The target is a bacterial 4Fe-4S dicluster domain-containing protein.

Target sequence: MNRIEINRKWCKGCGICAAFCPKKVLGLDEETEKATVVNQDECIACYMCELRCPDLAIKVIKEGDK

Starting antibody Fv, numbered sequentially along each chain: VH: QVQLVQSGAEVKKPGASVKVSCKASGYTSTSDVIHWVRQAPGQGLEWMGYILLDSGSTKYAQNFQDRVTMTRDTSISTAYMELSRLRSDDTAVYYCAREEFIDYTWIIYYWGQGTTVTVSS VL: DIVMSQSPSSLSASVGDRVTITCKSSQSLLFSPHNKNLLAWYQQKPGKSPKLLIYWGSNRASGVPDRFSGSGSGTDFTLTISSLQPEDFATYYCQQFLQTWTFGQGTKLEIK

Predicted starting complex, target first:
């Protein structure tokens, strides 16, 4: 299963990652207003959220390797 | 089908502001991002920035940060680009554009028809 | 910002000619996770909006004729039209979409 890690200390809650996620894996947490994973099973490891994050707060981990 | 329909041509004097609208319709697998790109007569394409329709978050090109404001009204699926303190070299066609998801990435694929803004004294 | 440089800025050619247009970026556009170049080519005719031709440096968009091909990797990219048709006289732009978006200055292709 592909996985997304979010550094909540760095994230400022712009919502860009959610907007660029074609599978709606990411959203904004209503309480913290920071990025959160809401549908991890749908991640296709396209890396758009990592590439587009202005805070460098997102890492995509592709299934099978590290 | 995805369509982007822009407001009509504008004639402005130097120092004024202009606000161009872009109404989006026919969503399928498009991103929630509207880009703005301009083109002066006989010149190339110049990216101005984007706005996220849901959150209203923006990213501006550096040379426009002082003068551009992008907003949206989600109730009518419309994005706006406002350029202030207009100069004659702001005369251009202004396009809104939208992305399609293709092969693991988002690519600008859908373009509005363009809005001609003429700035003259 | 990533600077995109196209050459030539204009050229004249005849129907049936093979044409090449180059685009150079100030930094690599290779996106390592997918081994794909984040570069697109657009065609624009007078009075019309741009039309996507090529994405990922070499992939033709839907409905684009096979006479259009893209090649190159990293910082150096080429658009080739193998046999010019009357409808191909237009201005062509490269675009990087690695970070912020920037376009090359354009190449105007005119009939000789």
């Amino acid at each position: 299963m592909n996985r997304i890690e979010i550094n909540r200390k760095w994230c400022k809650g712009c919502g860009i990652c959610a907007a660029f996620c074609p599978k709606k894996v990411l959203g904004l947490d209503e309480e913290t207003e920071k990025a959160t994973v809401v549908n991890q099973d749908e991640c296709i490891a396209c890396y758009m959220c990592e590439l587009r994050c202005p805070d460098l707060a997102i890492k995509v981990i592709k299934e099978g390797d590290k | 089908q995805v369509q982007l329909v822009q407001s009509g041509a504008e004639v402005k004097k130097p120092g004024a502001s202009v606000k161009v609208s872009c109404k989006a319709s026919g969503y399928t697998s498009t991103s929630d991002v509207i880009h703005w790109v301009r083109q002066a007569p006989g010149q190339g394409l110049e990216w101005m920035g984007y706005i996220l329709l849901d959150s209203g978050s923006t990213k501006y090109a550096q040379n426009f940060q002082d003068r551009v404001t992008m907003t949206r009204d989600t109730s009518i699926s419309t994005a706006y680009m406002e350029l202030s303190r207009l100069r004659s070299d702001d005369t251009a066609v202004y396009y809104c554009a939208r992305e399609e998801f293709i092969d693991y990435t988002w690519i600008i694929y859908y373009w509005g028809q363009g809005t001609t803004v003429t700035v003259s004294s | 910002d990533i600077v995109m440089s196209q050459s030539p800025s204009s050229l004249s050619a005849s129907v049936g000619d093979r044409v090449t247009i180059t685009c150079k970026s100030s930094q690599s556009l290779l996106f390592s996770p997918h081994n794909k170049n984040l570069l697109a080519w657009y065609q624009q005719k007078p009075g019309k909006s741009p039309k996507l031709l090529i994405y990922w440096g070499s992939n033709r968009a839907s409905g684009v004729p096979d006479r259009f091909s893209g090649s190159g990797s990293g910082t150096d990219f080429t658009l080739t039209i193998s046999s010019l048709q009357p409808e191909d006289f237009a201005t062509y732009y490269c675009q990087q979409f690695l970070q912020t978006w920037t376009f090359g200055q354009g190449t105007k292709l005119e009939i000789k």

All structures and shifts in binding here are computed predictions, not measurements.

## Step 1

Problem: Is changing light-chain proline 33 to methionine a predicted improvement or regression in binding over the starting baseline?

Solution: A large regression. Pro33 rests against target Tyr47, while the variant cannot be placed reliably. Proline's rigidity may support the loop in a way methionine does not compensate for.

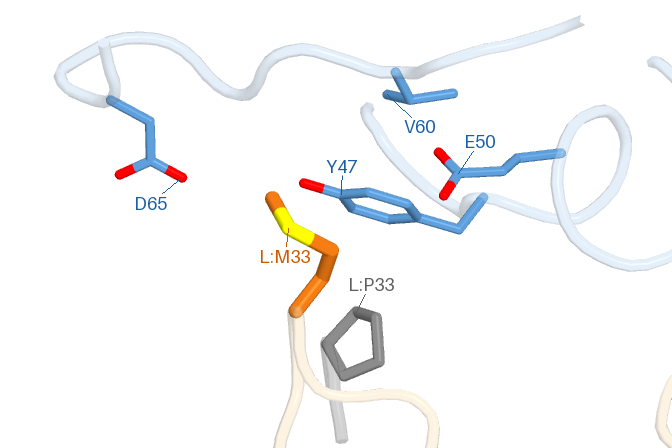
Light-chain proline 33 (gray) to methionine (orange), with target Tyr47, Glu50, Val60 and Asp65 in blue. Only one of the repeated predictions is pictured each time, with dashes for its possible hydrogen bonds; the description keeps to bonds found in a majority of the models.

## Step 2

Problem: Would changing heavy-chain serine 31 to arginine make predicted binding weaker or stronger?

Solution: Weaker, most likely, so the baseline stays. Ser31 only grazes target Ala19. A long, charged side chain may fit poorly here, but no dependable structure shows this.

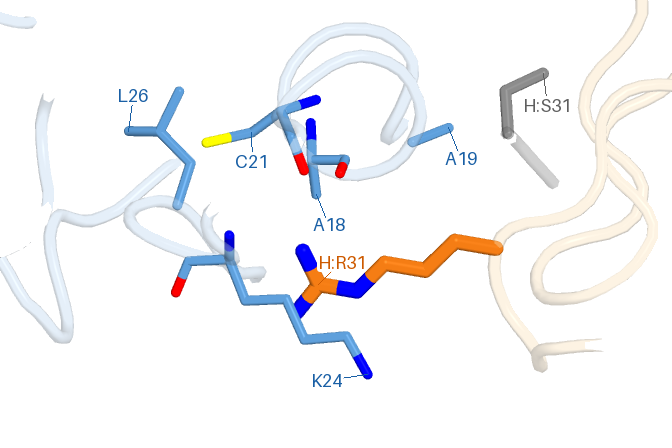
Heavy-chain serine 31 to arginine, overlaid on the baseline pose, with target Ala18, Ala19 and Lys24.

## Step 3

Problem: Light-chain phenylalanine 31 changes to leucine, and light-chain histidine 34 to methionine. Is the computed effect on affinity positive, negative or null?

Solution: Positive, and both enter the baseline. Phe31 lies against target Tyr47, Met48 and Leu51, whereas Leu31 merely brushes target Cys46 and Tyr47. Met34 keeps histidine's packing against target Cys46 and Tyr47 but lacks its hydrogen bonds to the backbone of target Ala45 and Cys46. Heavy-chain Thr105 also leaves target Met48. These losses do not explain the gain, and neither change can be credited alone.

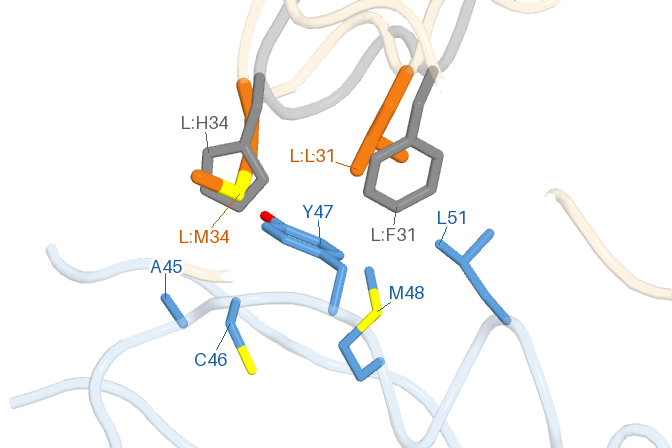
Light-chain phenylalanine 31 to leucine and histidine 34 to methionine, with target Cys46, Tyr47 and Met48.

## Step 4

Problem: Assume light-chain leucine 30 changes to serine. Is binding predicted to drop?

Solution: Yes, sharply, so Leu30 stays. It has no lasting target contact, yet the variant's placement is uncertain. Leucine may brace the loop carrying its contacting neighbours.

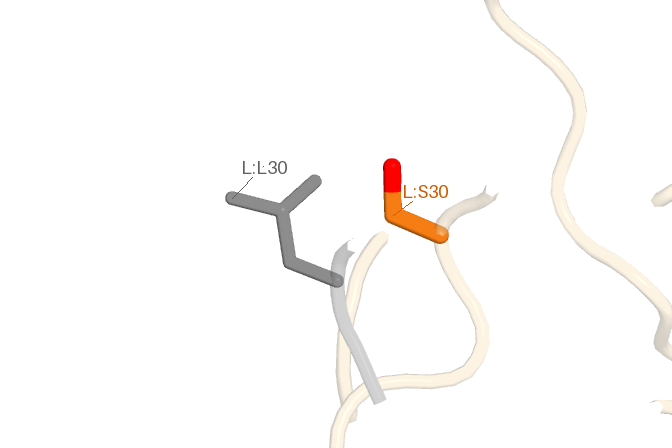
Light-chain leucine 30 to serine, with no target residue near enough to draw.

## Step 5

Problem: Does changing heavy-chain serine 29 to tyrosine and heavy-chain tyrosine 104 to methionine impair modelled binding?

Solution: No, it stays about level, and neither change is kept. Position 29 makes no persistent target contact with either side chain, and Met104 covers target Ile44 and Cys46 as tyrosine does.

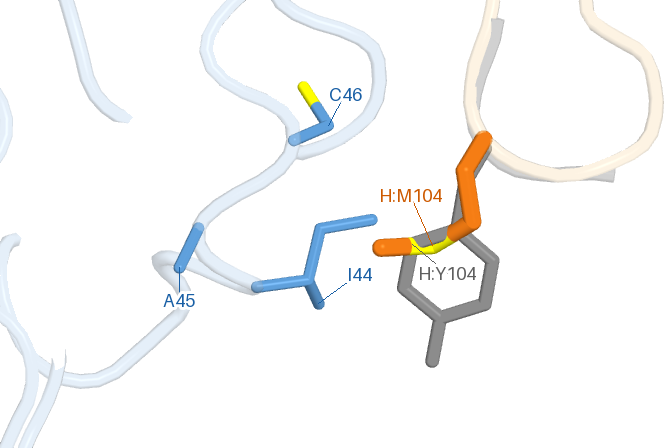
Heavy-chain tyrosine 104 to methionine, with target Ile44, Ala45 and Cys46.

## Step 6

Problem: Is changing light-chain leucine 31 to phenylalanine and light-chain proline 33 to lysine a predicted improvement or regression?

Solution: A large improvement, giving a new baseline. Phe31 packs against target Tyr47, which leucine only skims. Lys33 keeps proline's contact with that ring and adds a salt bridge to target Glu50. In the heavy chain, Ser55 gains a hydrogen bond to the target's Cys14 backbone, Phe101 reaches target Cys46, and Glu99 leaves target Phe20. Aromatic packing and charge pairing plausibly both help, though their shares are unknown.

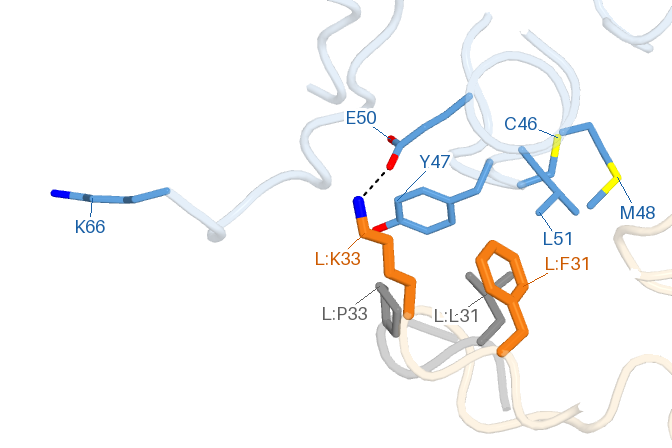
Light-chain leucine 31 to phenylalanine and proline 33 to lysine, with target Tyr47, Glu50 and Leu51.

## Step 7

Problem: Would changing heavy-chain phenylalanine 101 to leucine and light-chain lysine 33 to tyrosine make predicted binding weaker or stronger?

Solution: Much weaker, so both are dropped. Phe101 spans target Pro22, Ile44 and Cys46, and Lys33 pairs with target Glu50. Leucine is smaller and tyrosine uncharged, so either could be responsible; the variant yields no trustworthy pose.

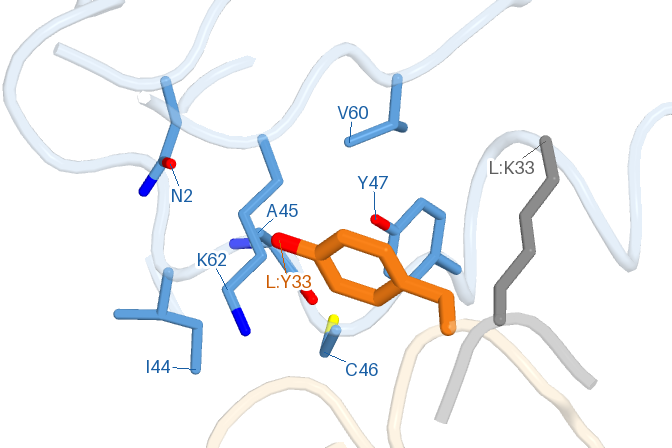
Light-chain lysine 33 to tyrosine, overlaid on the baseline pose, with target Ile44, Cys46 and Tyr47.

## Step 8

Problem: Is the computed effect of heavy-chain leucine 52 to asparagine on affinity positive, negative or null?

Solution: Strongly negative, so Leu52 remains. Its packing against target Ile16 and Ala19 gives way to a hydrogen bond with the latter's backbone. New contacts appear, including a salt bridge from heavy-chain Asp32 to target Lys24, but heavy-chain Ser55 and Ser57 release target Cys14, and light-chain Trp101 leaves target Arg52. This nonpolar patch seems to prefer a nonpolar partner.

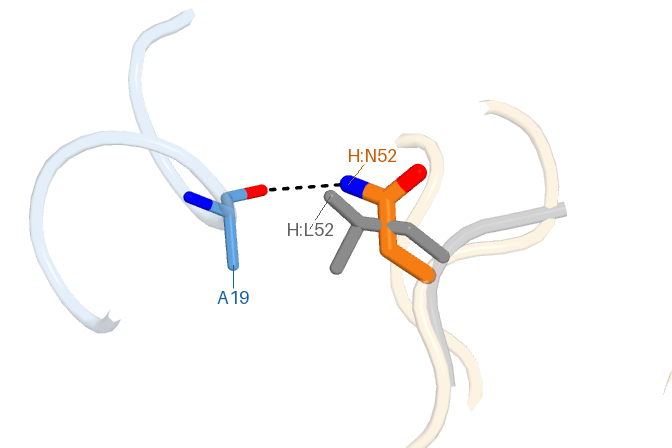
Heavy-chain leucine 52 to asparagine beside target Ala19, with the baseline overlaid on the new pose.

## Step 9

Problem: Assume heavy-chain serine 57 changes to tyrosine. Is binding predicted to drop?

Solution: No, it stays roughly level, and the baseline stands. A hydrogen bond to the target's Cys14 backbone is exchanged for packing against target Cys14 and Ile16. Heavy-chain Thr105 also meets target Met48, and light-chain Leu38 meets target Leu51, without evident benefit.

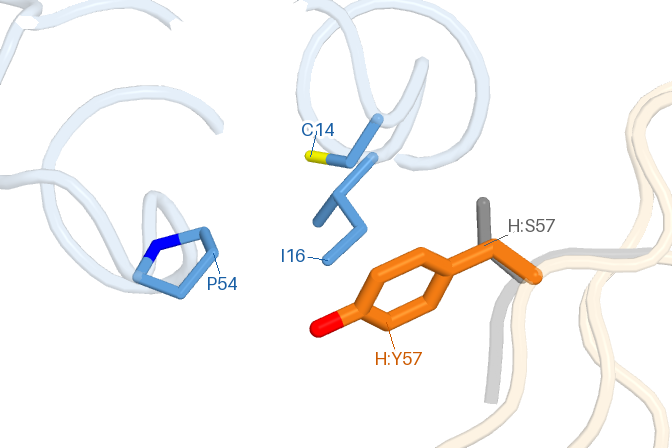
Heavy-chain serine 57 to tyrosine, with target Cys14, Ile16 and Pro54.

## Step 10

Problem: Does heavy-chain tyrosine 50 to histidine impair modelled binding?

Solution: Yes, severely, so Tyr50 stays. It leans on target Phe20, while the smaller, more polar histidine holds no stable target contact. The lost aromatic packing probably matters.

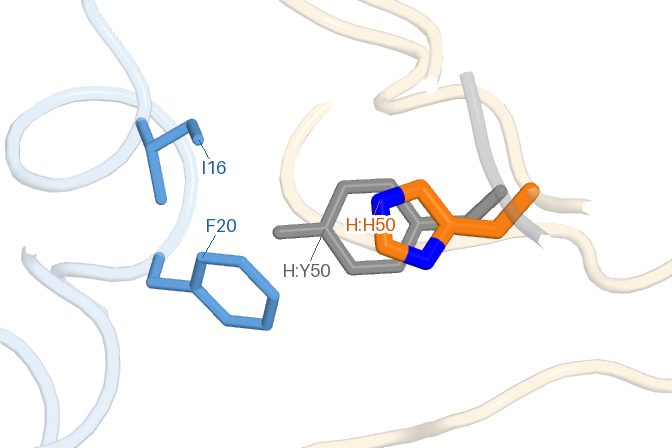
Heavy-chain tyrosine 50 to histidine, with target Ile16 and Phe20.

## Step 11

Problem: Is changing heavy-chain aspartate 32 to glycine and heavy-chain tyrosine 104 to histidine a predicted improvement or regression?

Solution: A large regression; neither is kept. Gly32 loses a faint touch on target Ala19, while His104 still meets target Ile44 and Cys46. Target Arg52 gains a salt bridge to heavy-chain Glu99 but loses its hydrogen bonds to the backbone of light-chain Phe97 and Leu98. Heavy-chain Tyr50 also leaves target Phe20. Either change might drive this rearrangement.

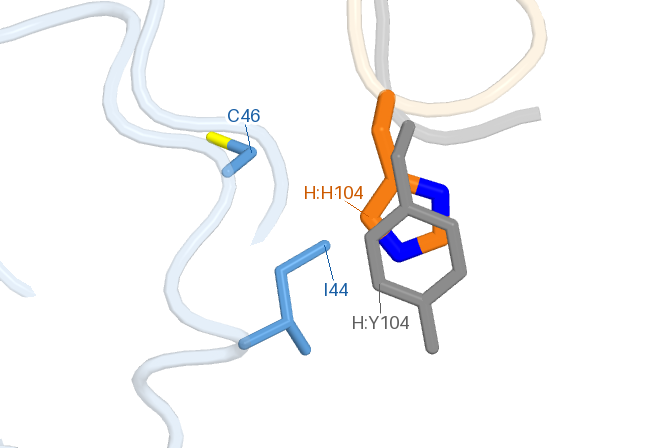
Heavy-chain tyrosine 104 to histidine, with target Ile44 and Cys46.

## Step 12

Problem: Would changing heavy-chain tryptophan 106 to isoleucine and light-chain tryptophan 101 to glutamine make predicted binding weaker or stronger?

Solution: Much weaker, so both tryptophans remain. Ile106 retains packing against target Phe20, Pro22 and Met48, but its side chain cannot donate tryptophan's hydrogen bond to the target's Phe20 backbone. Gln101 scarcely reaches target Arg52, against which Trp101 rests. Either loss could matter.

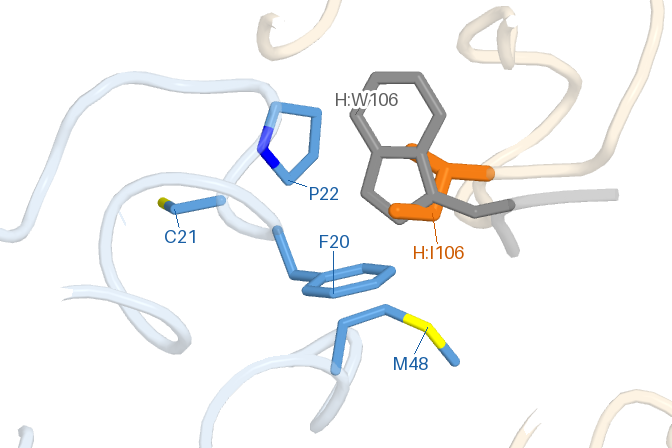
Heavy-chain tryptophan 106 to isoleucine, with target Phe20, Pro22 and Met48.

## Step 13

Problem: Is the computed effect of heavy-chain tryptophan 106 to isoleucine alone positive, negative or null?

Solution: Strongly negative, and the baseline holds. This change is harmful by itself. No reliable pose emerges, but losing the broad ring and its hydrogen bond to target Phe20 is a plausible cause.

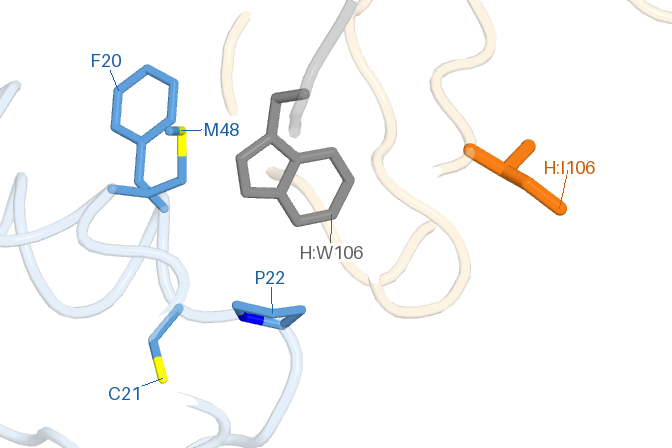
Heavy-chain tryptophan 106 to isoleucine, overlaid on the baseline pose, with target Phe20, Pro22 and Met48.

## Step 14

Problem: Assume heavy-chain tryptophan 106 changes to valine. Is binding predicted to drop?

Solution: Yes, steeply, so Trp106 stays. Valine sustains none of its contacts with target Phe20, Pro22 and Met48, and heavy-chain Phe101 loses target Cys46. Hydrophobicity alone appears insufficient here.

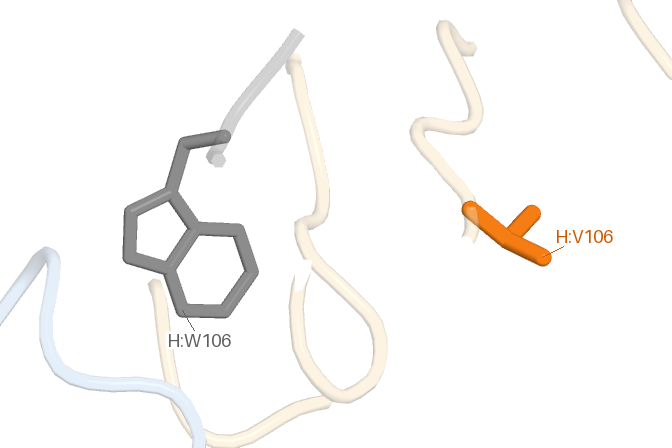
Heavy-chain tryptophan 106 to valine, with the baseline overlaid on the new pose and no target residue near enough to draw.

## Step 15

Problem: Does heavy-chain tyrosine 104 to methionine alone impair modelled binding?

Solution: No, it improves it and joins the baseline. Both side chains pack against target Ile44 and Cys46, so the contacts leave the gain unexplained; flexible methionine may fit more closely. Step 5's level result could reflect its accompanying change or its different baseline.

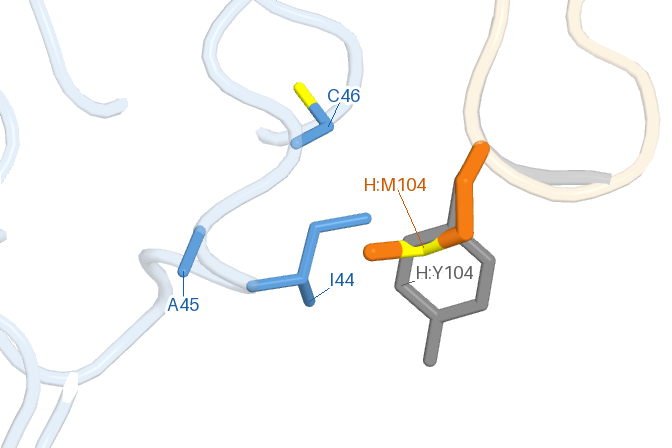
Heavy-chain tyrosine 104 to methionine, with target Ile44, Ala45 and Cys46.

## Step 16

Problem: On this baseline, is heavy-chain serine 57 to tyrosine a predicted improvement or regression?

Solution: Neither; it performs on par, and Ser57 stays. Packing against target Cys14 and Ile16 again replaces the hydrogen bond, apparently an even trade, while heavy-chain Asp32 settles against target Ala19.

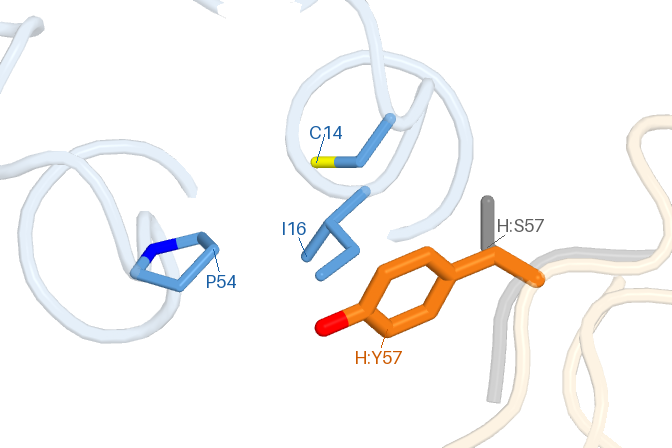
Heavy-chain serine 57 to tyrosine, with target Cys14, Ile16 and Pro54.

## Step 17

Problem: Would changing heavy-chain valine 33 to isoleucine and light-chain lysine 33 to tyrosine make predicted binding weaker or stronger?

Solution: Much weaker; neither is kept. The variant has no convincing pose. Isoleucine might crowd target Phe20, which valine contacts, and tyrosine cannot form lysine's salt bridge to target Glu50. Step 7 shares this tyrosine, making it suspect, but neither step isolates it.

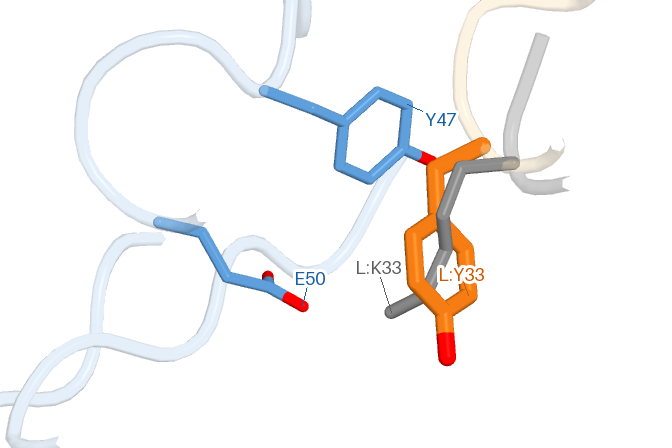
Light-chain lysine 33 to tyrosine, overlaid on the baseline pose, with target Tyr47 and Glu50.

## What this target wants

The best design comes from step 15 and is predicted to bind far better than the start, differing by light-chain Lys33 and Met34 and heavy-chain Met104.

Final sequence: VH: QVQLVQSGAEVKKPGASVKVSCKASGYTSTSDVIHWVRQAPGQGLEWMGYILLDSGSTKYAQNFQDRVTMTRDTSISTAYMELSRLRSDDTAVYYCAREEFIDMTWIIYYWGQGTTVTVSS VL: DIVMSQSPSSLSASVGDRVTITCKSSQSLLFSKMNKNLLAWYQQKPGKSPKLLIYWGSNRASGVPDRFSGSGSGTDFTLTISSLQPEDFATYYCQQFLQTWTFGQGTKLEIK

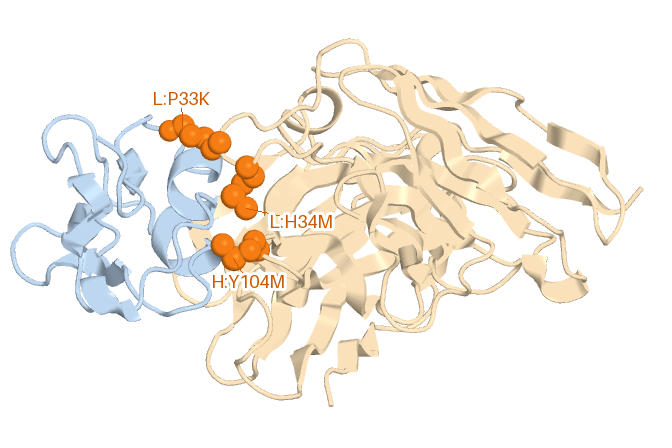
The final complex, with the target pale blue, the binder pale orange and side chains differing from the start as orange spheres.

Around target Phe20, the predictions favor large aromatics: heavy-chain Tyr50 and Trp106, the latter also donating a hydrogen bond. They favor nonpolar heavy-chain Leu52 against target Ile16 and Ala19, and heavy-chain Met104 alongside Phe101 over target Ile44 and Cys46. Heavy-chain position 57 accepts serine or tyrosine.

In the light chain, the favored combination sets Phe31, Lys33 and Met34 around target Tyr47, with lysine's positive charge meeting target Glu50, though this evidence comes from paired changes. Light-chain Trp101 and the backbone of light-chain Phe97 and Leu98 hold target Arg52.

In the heavy chain, the predictions argue against smaller aliphatic residues at 106, histidine at 50, asparagine at 52 and arginine at 31. In the light chain, they disfavor methionine and possibly tyrosine at 33, and serine in place of Leu30, even though that leucine makes no lasting target contact.